Side-chain replacements in a minibinder against a DUF2442 protein

The target, a DUF2442 domain-containing protein from Rhodoplanes serenus: MTAGTLHIVAAEPVLHGVLKLTWDDGYEGIVDLRGIMAHGDIFTPLRDPASFKTVHVSPFGHSIYWGEEGDETVDFGCDRLRDLAEQQAALLARAS

The starting design, a 65-residue helical minibinder: SLEFYLRLVEQSDDPVIIAYAYVAIKRLARLGSEEAVRRIQNRLPDFPPEIRRFARKIIREIRGQ

Computed backbone of the complex, before any changes:
Amino acid sequence: MTAGTLHIVAAEPVLHGVLKLTWDDGYEGIVDLRGIMAHGDIFTPLRDPASFKTVHVSPFGHSIYWGEEGDETVDFGCDRLRDLAEQQAALLARAS
Amino acid sequence: SLEFYLRLVEQSDDPVIIAYAYVAIKRLARLGSEEAVRRIQNRLPDFPPEIRRFARKIIREIRGQ
């Protein structure tokens, strides 16, 4: 029986640097990557809007990635993305 | 609260805040709520094409389509 990590089943670009992700528990969250993308040469491929739109979900939902499967230029793990989505949503709800 | 997110859509110029609010509205609104749809639609002319496209998907989901 698989326990623990929830995996990504869908990734949809909303804006340059912003995704809607769906996890296998049915949760949908917005993840804003613009701050992360602003720093480091490794993120250069993501700074092009057309390249950003080519995001893929890995075959078992452990990550999202850009580039070729098996030769990814950039990727992010599903646990980190879930934490970001929930953290960012909680900050917005607290502003009420 | 659903009203909180509807007000964010009406008052914010930040497209990321709008996207967050749309996802929350879809989750919280009653299926078929034309009030939620109307309040989303009222602001759409103010937003860039990417946000309008995302909004249309949210509206279809609220309507059960």
């Amino acid at each position: 029986m698989t326990a623990g990590t929830l995996h990504i089943v869908a990734a949809e670009p909303v804006l340059h640097g912003v995704l809607k992700l769906t996890w296998d528990d049915g949760y949908e969250g917005i993840v804003d990557l613009r701050g992360i993308m602003a720093h480091g040469d490794i993120f250069t491929p993501l700074r092009d809007p057309a390249s950003f739109k080519t995001v893929h979900v890995s075959p078992f939902g452990h990550s999202i990635y850009w580039g070729e499967e098996g030769d990814e230029t950039v990727d992010f793990g599903c646990d980190r993305l879930r934490d970001l989505a929930e953290q960012q949503a909680a900050l917005l709800a607290r502003a009420s | 609260s659903l009203e909180f997110y509807l007000r964010l859509v009406e008052q914010s110029d930040d497209p990321v805040i709008i996207a967050y609010a749309y996802v929350a509205i879809k989750r919280l609104a009653r299926l078929g709520s034309e009030e939620a749809v109307r309040r989303i639609q009222n602001r759409l002319p103010d937003f860039p094409p990417e946000i309008r496209r995302f909004a249309r998907k949210i509206i279809r989901e609220i309507r059960g389509q």

The site combined target strands, carrying nonpolar Val14, Leu15, Val18 and Ile30 and charged Glu12, Lys20, Glu28 and Asp32, with a helix bearing Gln88, Ala89 and Leu92. The binder's second helix spanned both parts, its fourth faced the strands, and its first reached the target's C-terminal end. All structures and effects on binding described here came from prediction, not laboratory testing. Each trial was compared with the best design up to that point, called the parent sequence.

Trial 1, Y20I/K57R, made predicted binding stronger. In the binder's second helix, Tyr20 had hydrogen-bonded to the target's Gln88 and Ile30 backbone. Isoleucine gave up those bonds and the contact with Ala89 but stayed against Ile30, Gln88 and Leu92, suggesting that nonpolar contact could suffice here. In the fourth helix, Arg57 kept lysine's salt bridge to target Glu12. Neither replacement could be credited alone, and both entered the parent sequence.

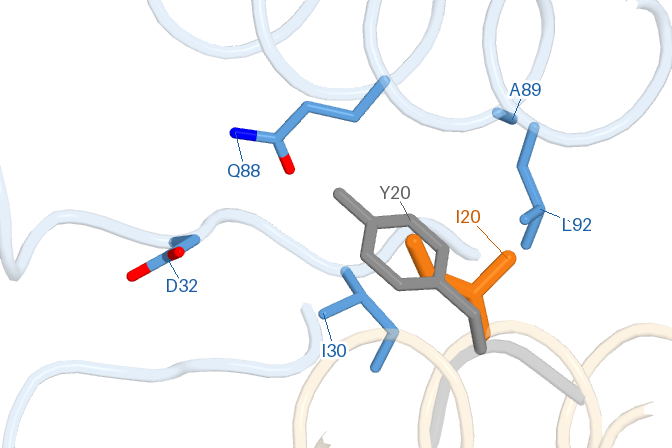
Y20I near target Ile30, Gln88 and Leu92, with the old side chain gray, the new one orange and target residues blue. Dashes in these pictures mark polar contacts in a single prediction; the text counts only contacts that most of the models share.

Trial 2, A19S/R57K, brought a large predicted loss. Ser19, in the binder's second helix, touched target Ile30 as alanine had, while Lys57 still paired with Glu12 but nestled against it less. These small shifts hardly explained the result, though a hydroxyl may have been costly beside nonpolar Ile30.

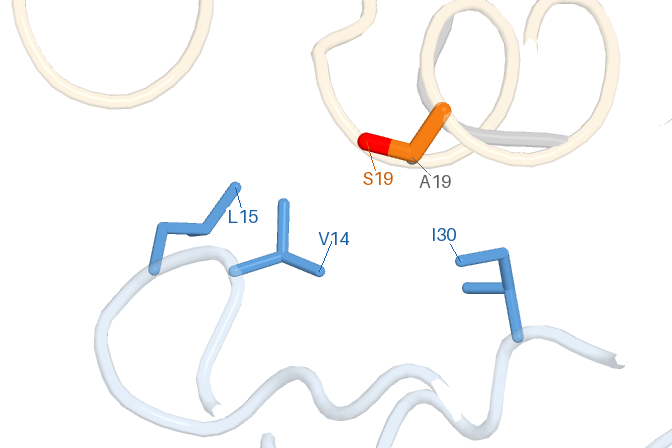
A19S beside target Val14, Leu15 and Ile30.

With F54V/R57F, trial 3 ranked far lower, and the binder could not be placed reliably. Phe54, in its fourth helix, had covered target Glu12, Val14, Lys20 and Ile30. Valine was probably too short to do the same, and phenylalanine at 57 had no charge to offer Glu12.

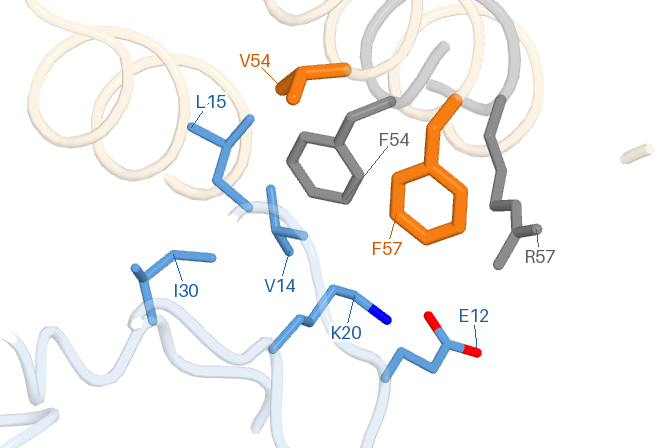
F54V/R57F with target Glu12, Val14, Lys20 and Ile30.

In trial 4, I17L/I20K was predicted to impair binding severely and left the binding mode uncertain. Both binder isoleucines had leaned on target Leu92. Leucine at 17 preserved the chemistry, so the likelier cause was Lys20, which brought a charge to the largely nonpolar surface between the target's Ile30 and Leu92.

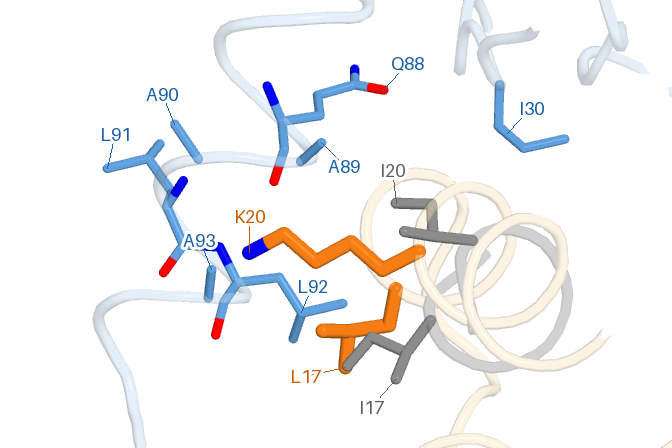
I17L/I20K laid onto the parent's pose, near target Ile30, Gln88 and Leu92.

Trial 5 tested V16E/K26N, and predicted binding was much weaker, with no dependable arrangement of the chains. In the binder's second helix, Val16 had rested against target Val18 and Asp32, and Lys26 had formed a salt bridge with Glu28. Glutamate may have repelled Asp32, while neutral asparagine could not replace the ion pair.

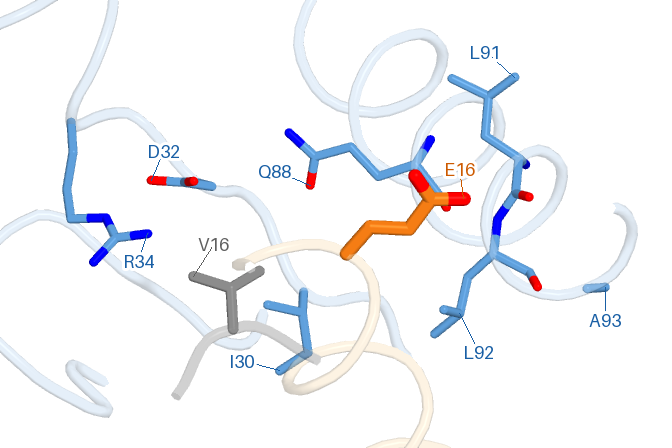
V16E laid onto the parent's pose, near target Ile30, Asp32 and Arg34.

V16D/A19I, in trial 6, ranked far below the parent sequence, and its position on the target was unresolved. Aspartate again put an acid where binder Val16 had met target Asp32. The branched isoleucine might also have fitted poorly where Ala19 had touched target Ile30.

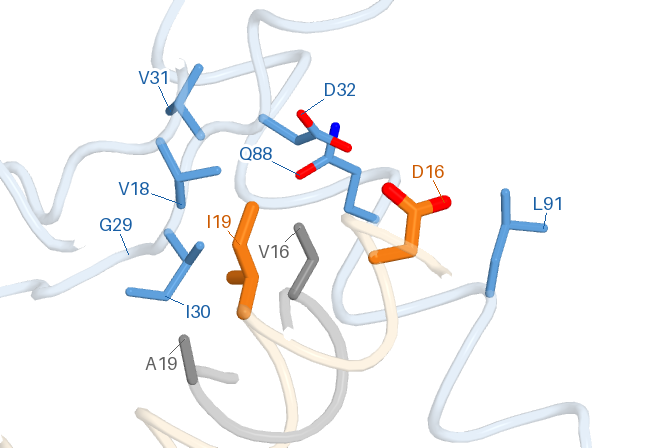
V16D/A19I laid onto the parent's pose, with target Val18, Ile30 and Asp32.

Trial 7, I20F/A24I, gave a predicted gain. Binder Phe20 kept isoleucine's contacts with target Ile30, Gln88 and Leu92 and extended to Asp32 and Ala89. One helical turn away, Ile24 grazed target Ala89 and Leu92, where alanine had made no lasting contact. Together, the larger nonpolar groups plausibly filled the space against the target's helix more completely. Both were carried forward.

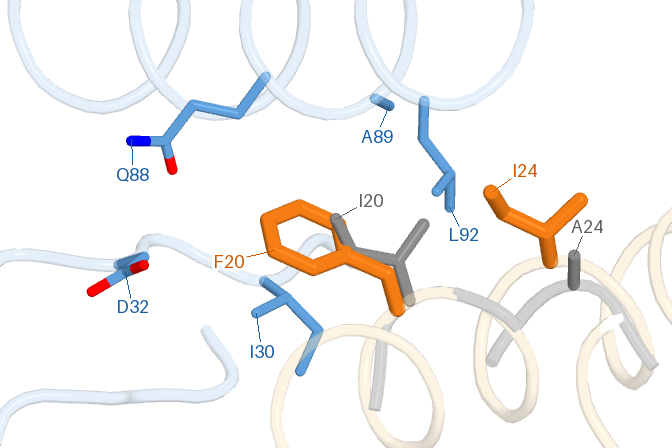
I20F/A24I against target Ile30, Gln88, Ala89 and Leu92.

For A19M/F20R in trial 8, the predicted loss was large and no trustworthy complex emerged. Arginine exchanged the binder's ring between target Ile30 and Leu92 for a charged group that is costly to bury. Methionine also needed more room beside Ile30 than Ala19 had, so the causes could not be separated.

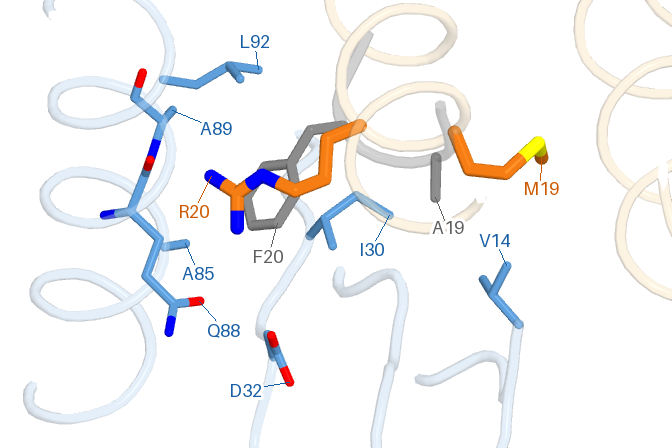
A19M/F20R laid onto the parent's pose, near target Val14, Ile30 and Leu92.

Trial 9, F20Y/R57W, ranked much lower. Binder Tyr20 kept most of phenylalanine's contacts and restored the hydrogen bonds to target Gln88 and the Ile30 backbone. Trp57 lay against target Lys20 but lost arginine's salt bridge to Glu12. The missing ion pair was a plausible cause, although burying the tyrosine hydroxyl may have carried its own cost.

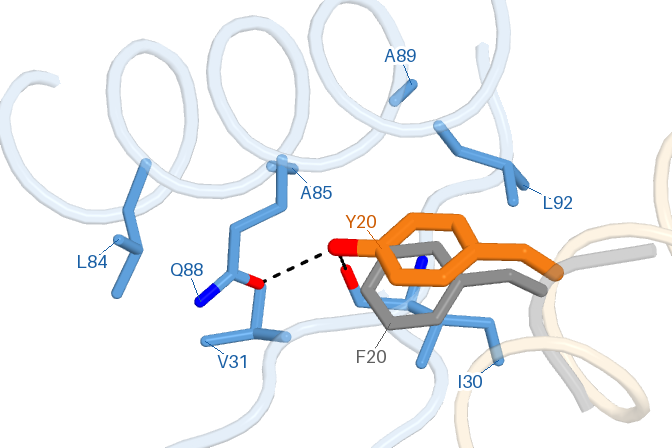
F20Y among target Ile30, Gln88, Ala89 and Leu92.

Trial 10 introduced A19E/F20I, which was predicted to impair binding greatly and left the docking in doubt. Isoleucine at binder position 20 had been accommodated earlier, so suspicion fell mainly on Glu19, a carboxylate placed where alanine had touched the target's nonpolar Ile30.

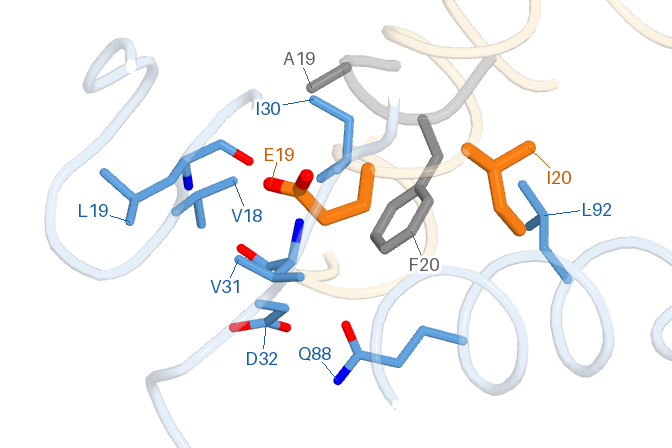
A19E/F20I laid onto the parent's pose, near target Val18, Ile30 and Leu92.

Y5W/A19L left predicted binding about the same in trial 11. In the binder's first helix, Trp5 settled against target Leu92 and Ala93, which tyrosine had only brushed. Leu19 reached beyond Ile30 to target Val14 and Leu15. However, binder Leu8 lost contact with Leu92 and Phe54 with Ile30, so the added bulk may simply have displaced its neighbors. The parent sequence was retained.

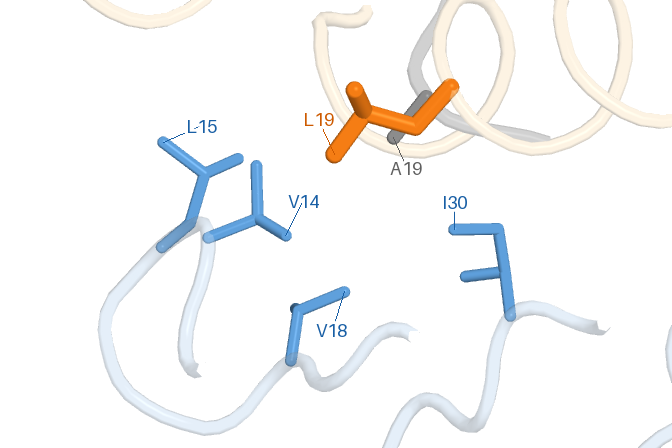
A19L with target Val14, Leu15, Val18 and Ile30.

In trial 12, F20M/F54N made predicted binding far weaker. Binder Met20 still met target Ile30 and Leu92 but no longer Asp32, Gln88 or Ala89. Asn54 found no consistent partner, whereas phenylalanine had covered target Val14, Lys20 and Ile30. Removing both rings apparently thinned the interface over the helix and strands at once.

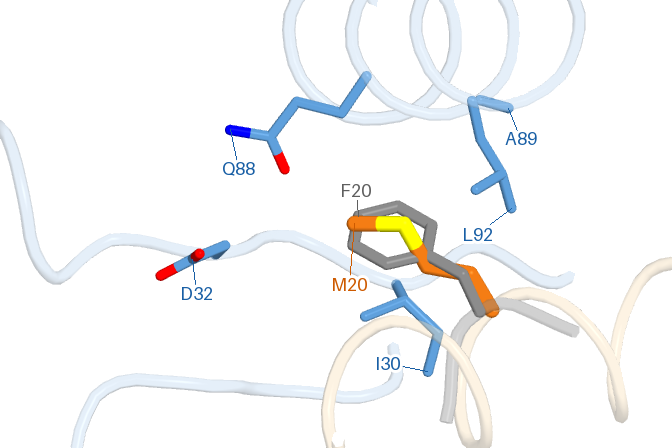
F20M near target Ile30, Gln88, Ala89 and Leu92.

A large predicted loss followed V16Q/F20Q in trial 13, with no reliable placement of the binder. Its Val16 had touched target Val18, Asp32 and Arg34, and its Phe20 had bridged Ile30 and Leu92. Glutamine is uncharged, so the result suggested that polarity or lost shape could be enough to disrupt this region.

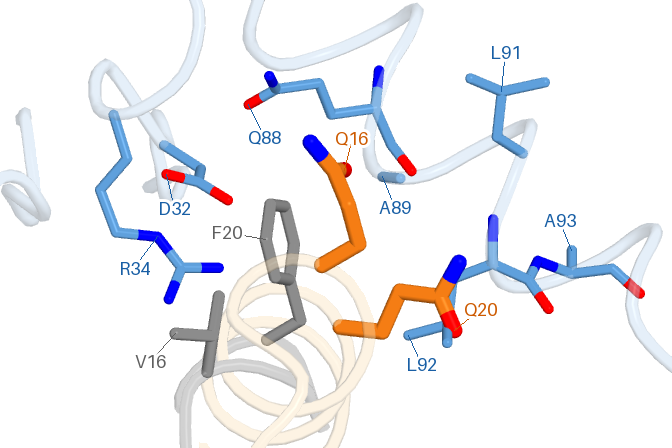
V16Q/F20Q laid onto the parent's pose, near target Asp32, Arg34, Gln88 and Leu92.

Trial 14, F20Y/K26L, ranked far lower and gave no convincing bound structure. Tyrosine had fitted binder position 20 before, which pointed toward Leu26 and the removal of lysine's salt bridge to target Glu28. Still, both trials of F20Y had fared poorly, so the hydroxyl remained a possible contributor.

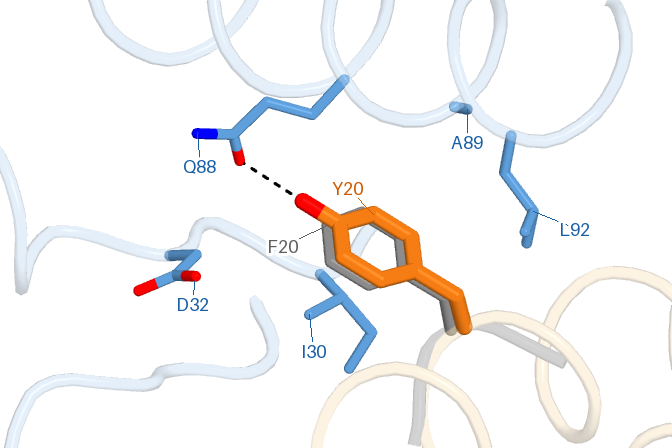
F20Y with target Ile30, Gln88, Ala89 and Leu92.

In trial 15, S33D/R57K was predicted to improve binding. Binder position 33 lay in a loop and made no sustained target contact as either residue. Arg57 had paired with target Glu12 while sitting near the like-charged Lys20; lysine kept the salt bridge and lay snugly against Glu12 without that close approach. This may have eased repulsion, but R57K had also been part of the loss in trial 2, and an indirect effect of Asp33 was possible. Both replacements joined the parent sequence.

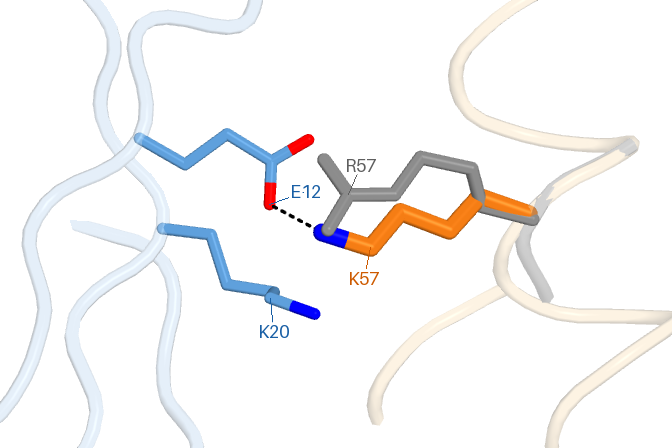
R57K with target Glu12 and Lys20.

Trial 16, F20I/K57Q, made predicted binding weaker. Binder Ile20 held on to target Ile30, Ala89 and Leu92 but lost Gln88. Gln57 only skimmed target Glu12 and Lys20, with no salt bridge. Either the smaller nonpolar group or the missing charge could have accounted for the decline.

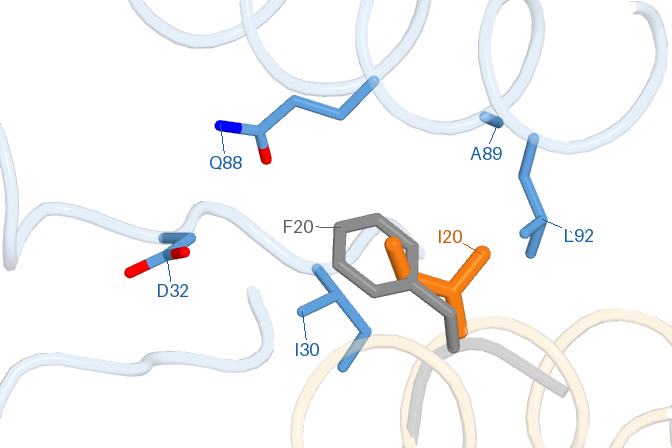
F20I beside target Ile30, Gln88, Ala89 and Leu92.

The best design came from trial 15 and differed from the start by Y20F/A24I/S33D, position 57 having returned to lysine. It ranked far higher than the starting design, with a confidently predicted interface.

Its sequence: SLEFYLRLVEQSDDPVIIAFAYVIIKRLARLGDEEAVRRIQNRLPDFPPEIRRFARKIIREIRGQ

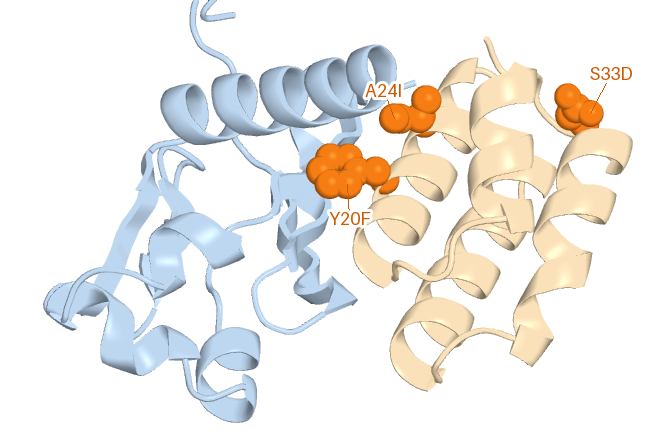
The final complex, with the target pale blue, the binder pale orange and side chains differing from the start as orange spheres.

Because replacements came in pairs, the preferences at single positions remained inferences. The predictions favored a nonpolar center in the binder: phenylalanine at 20, accompanied by Ile24, between target Ile30 and Leu92; valine at 16 against Val18 and Asp32; and phenylalanine at 54 over Val14 and Lys20. Position 19 suited alanine and tolerated leucine alongside Trp5. Around this center they favored positive binder residues facing target acids, with Lys26 at Glu28 and lysine or arginine at 57 opposite Glu12. They argued against charged or polar side chains at 16, 19 and 20, shrinking the ring at 54, and giving up either of those salt bridges.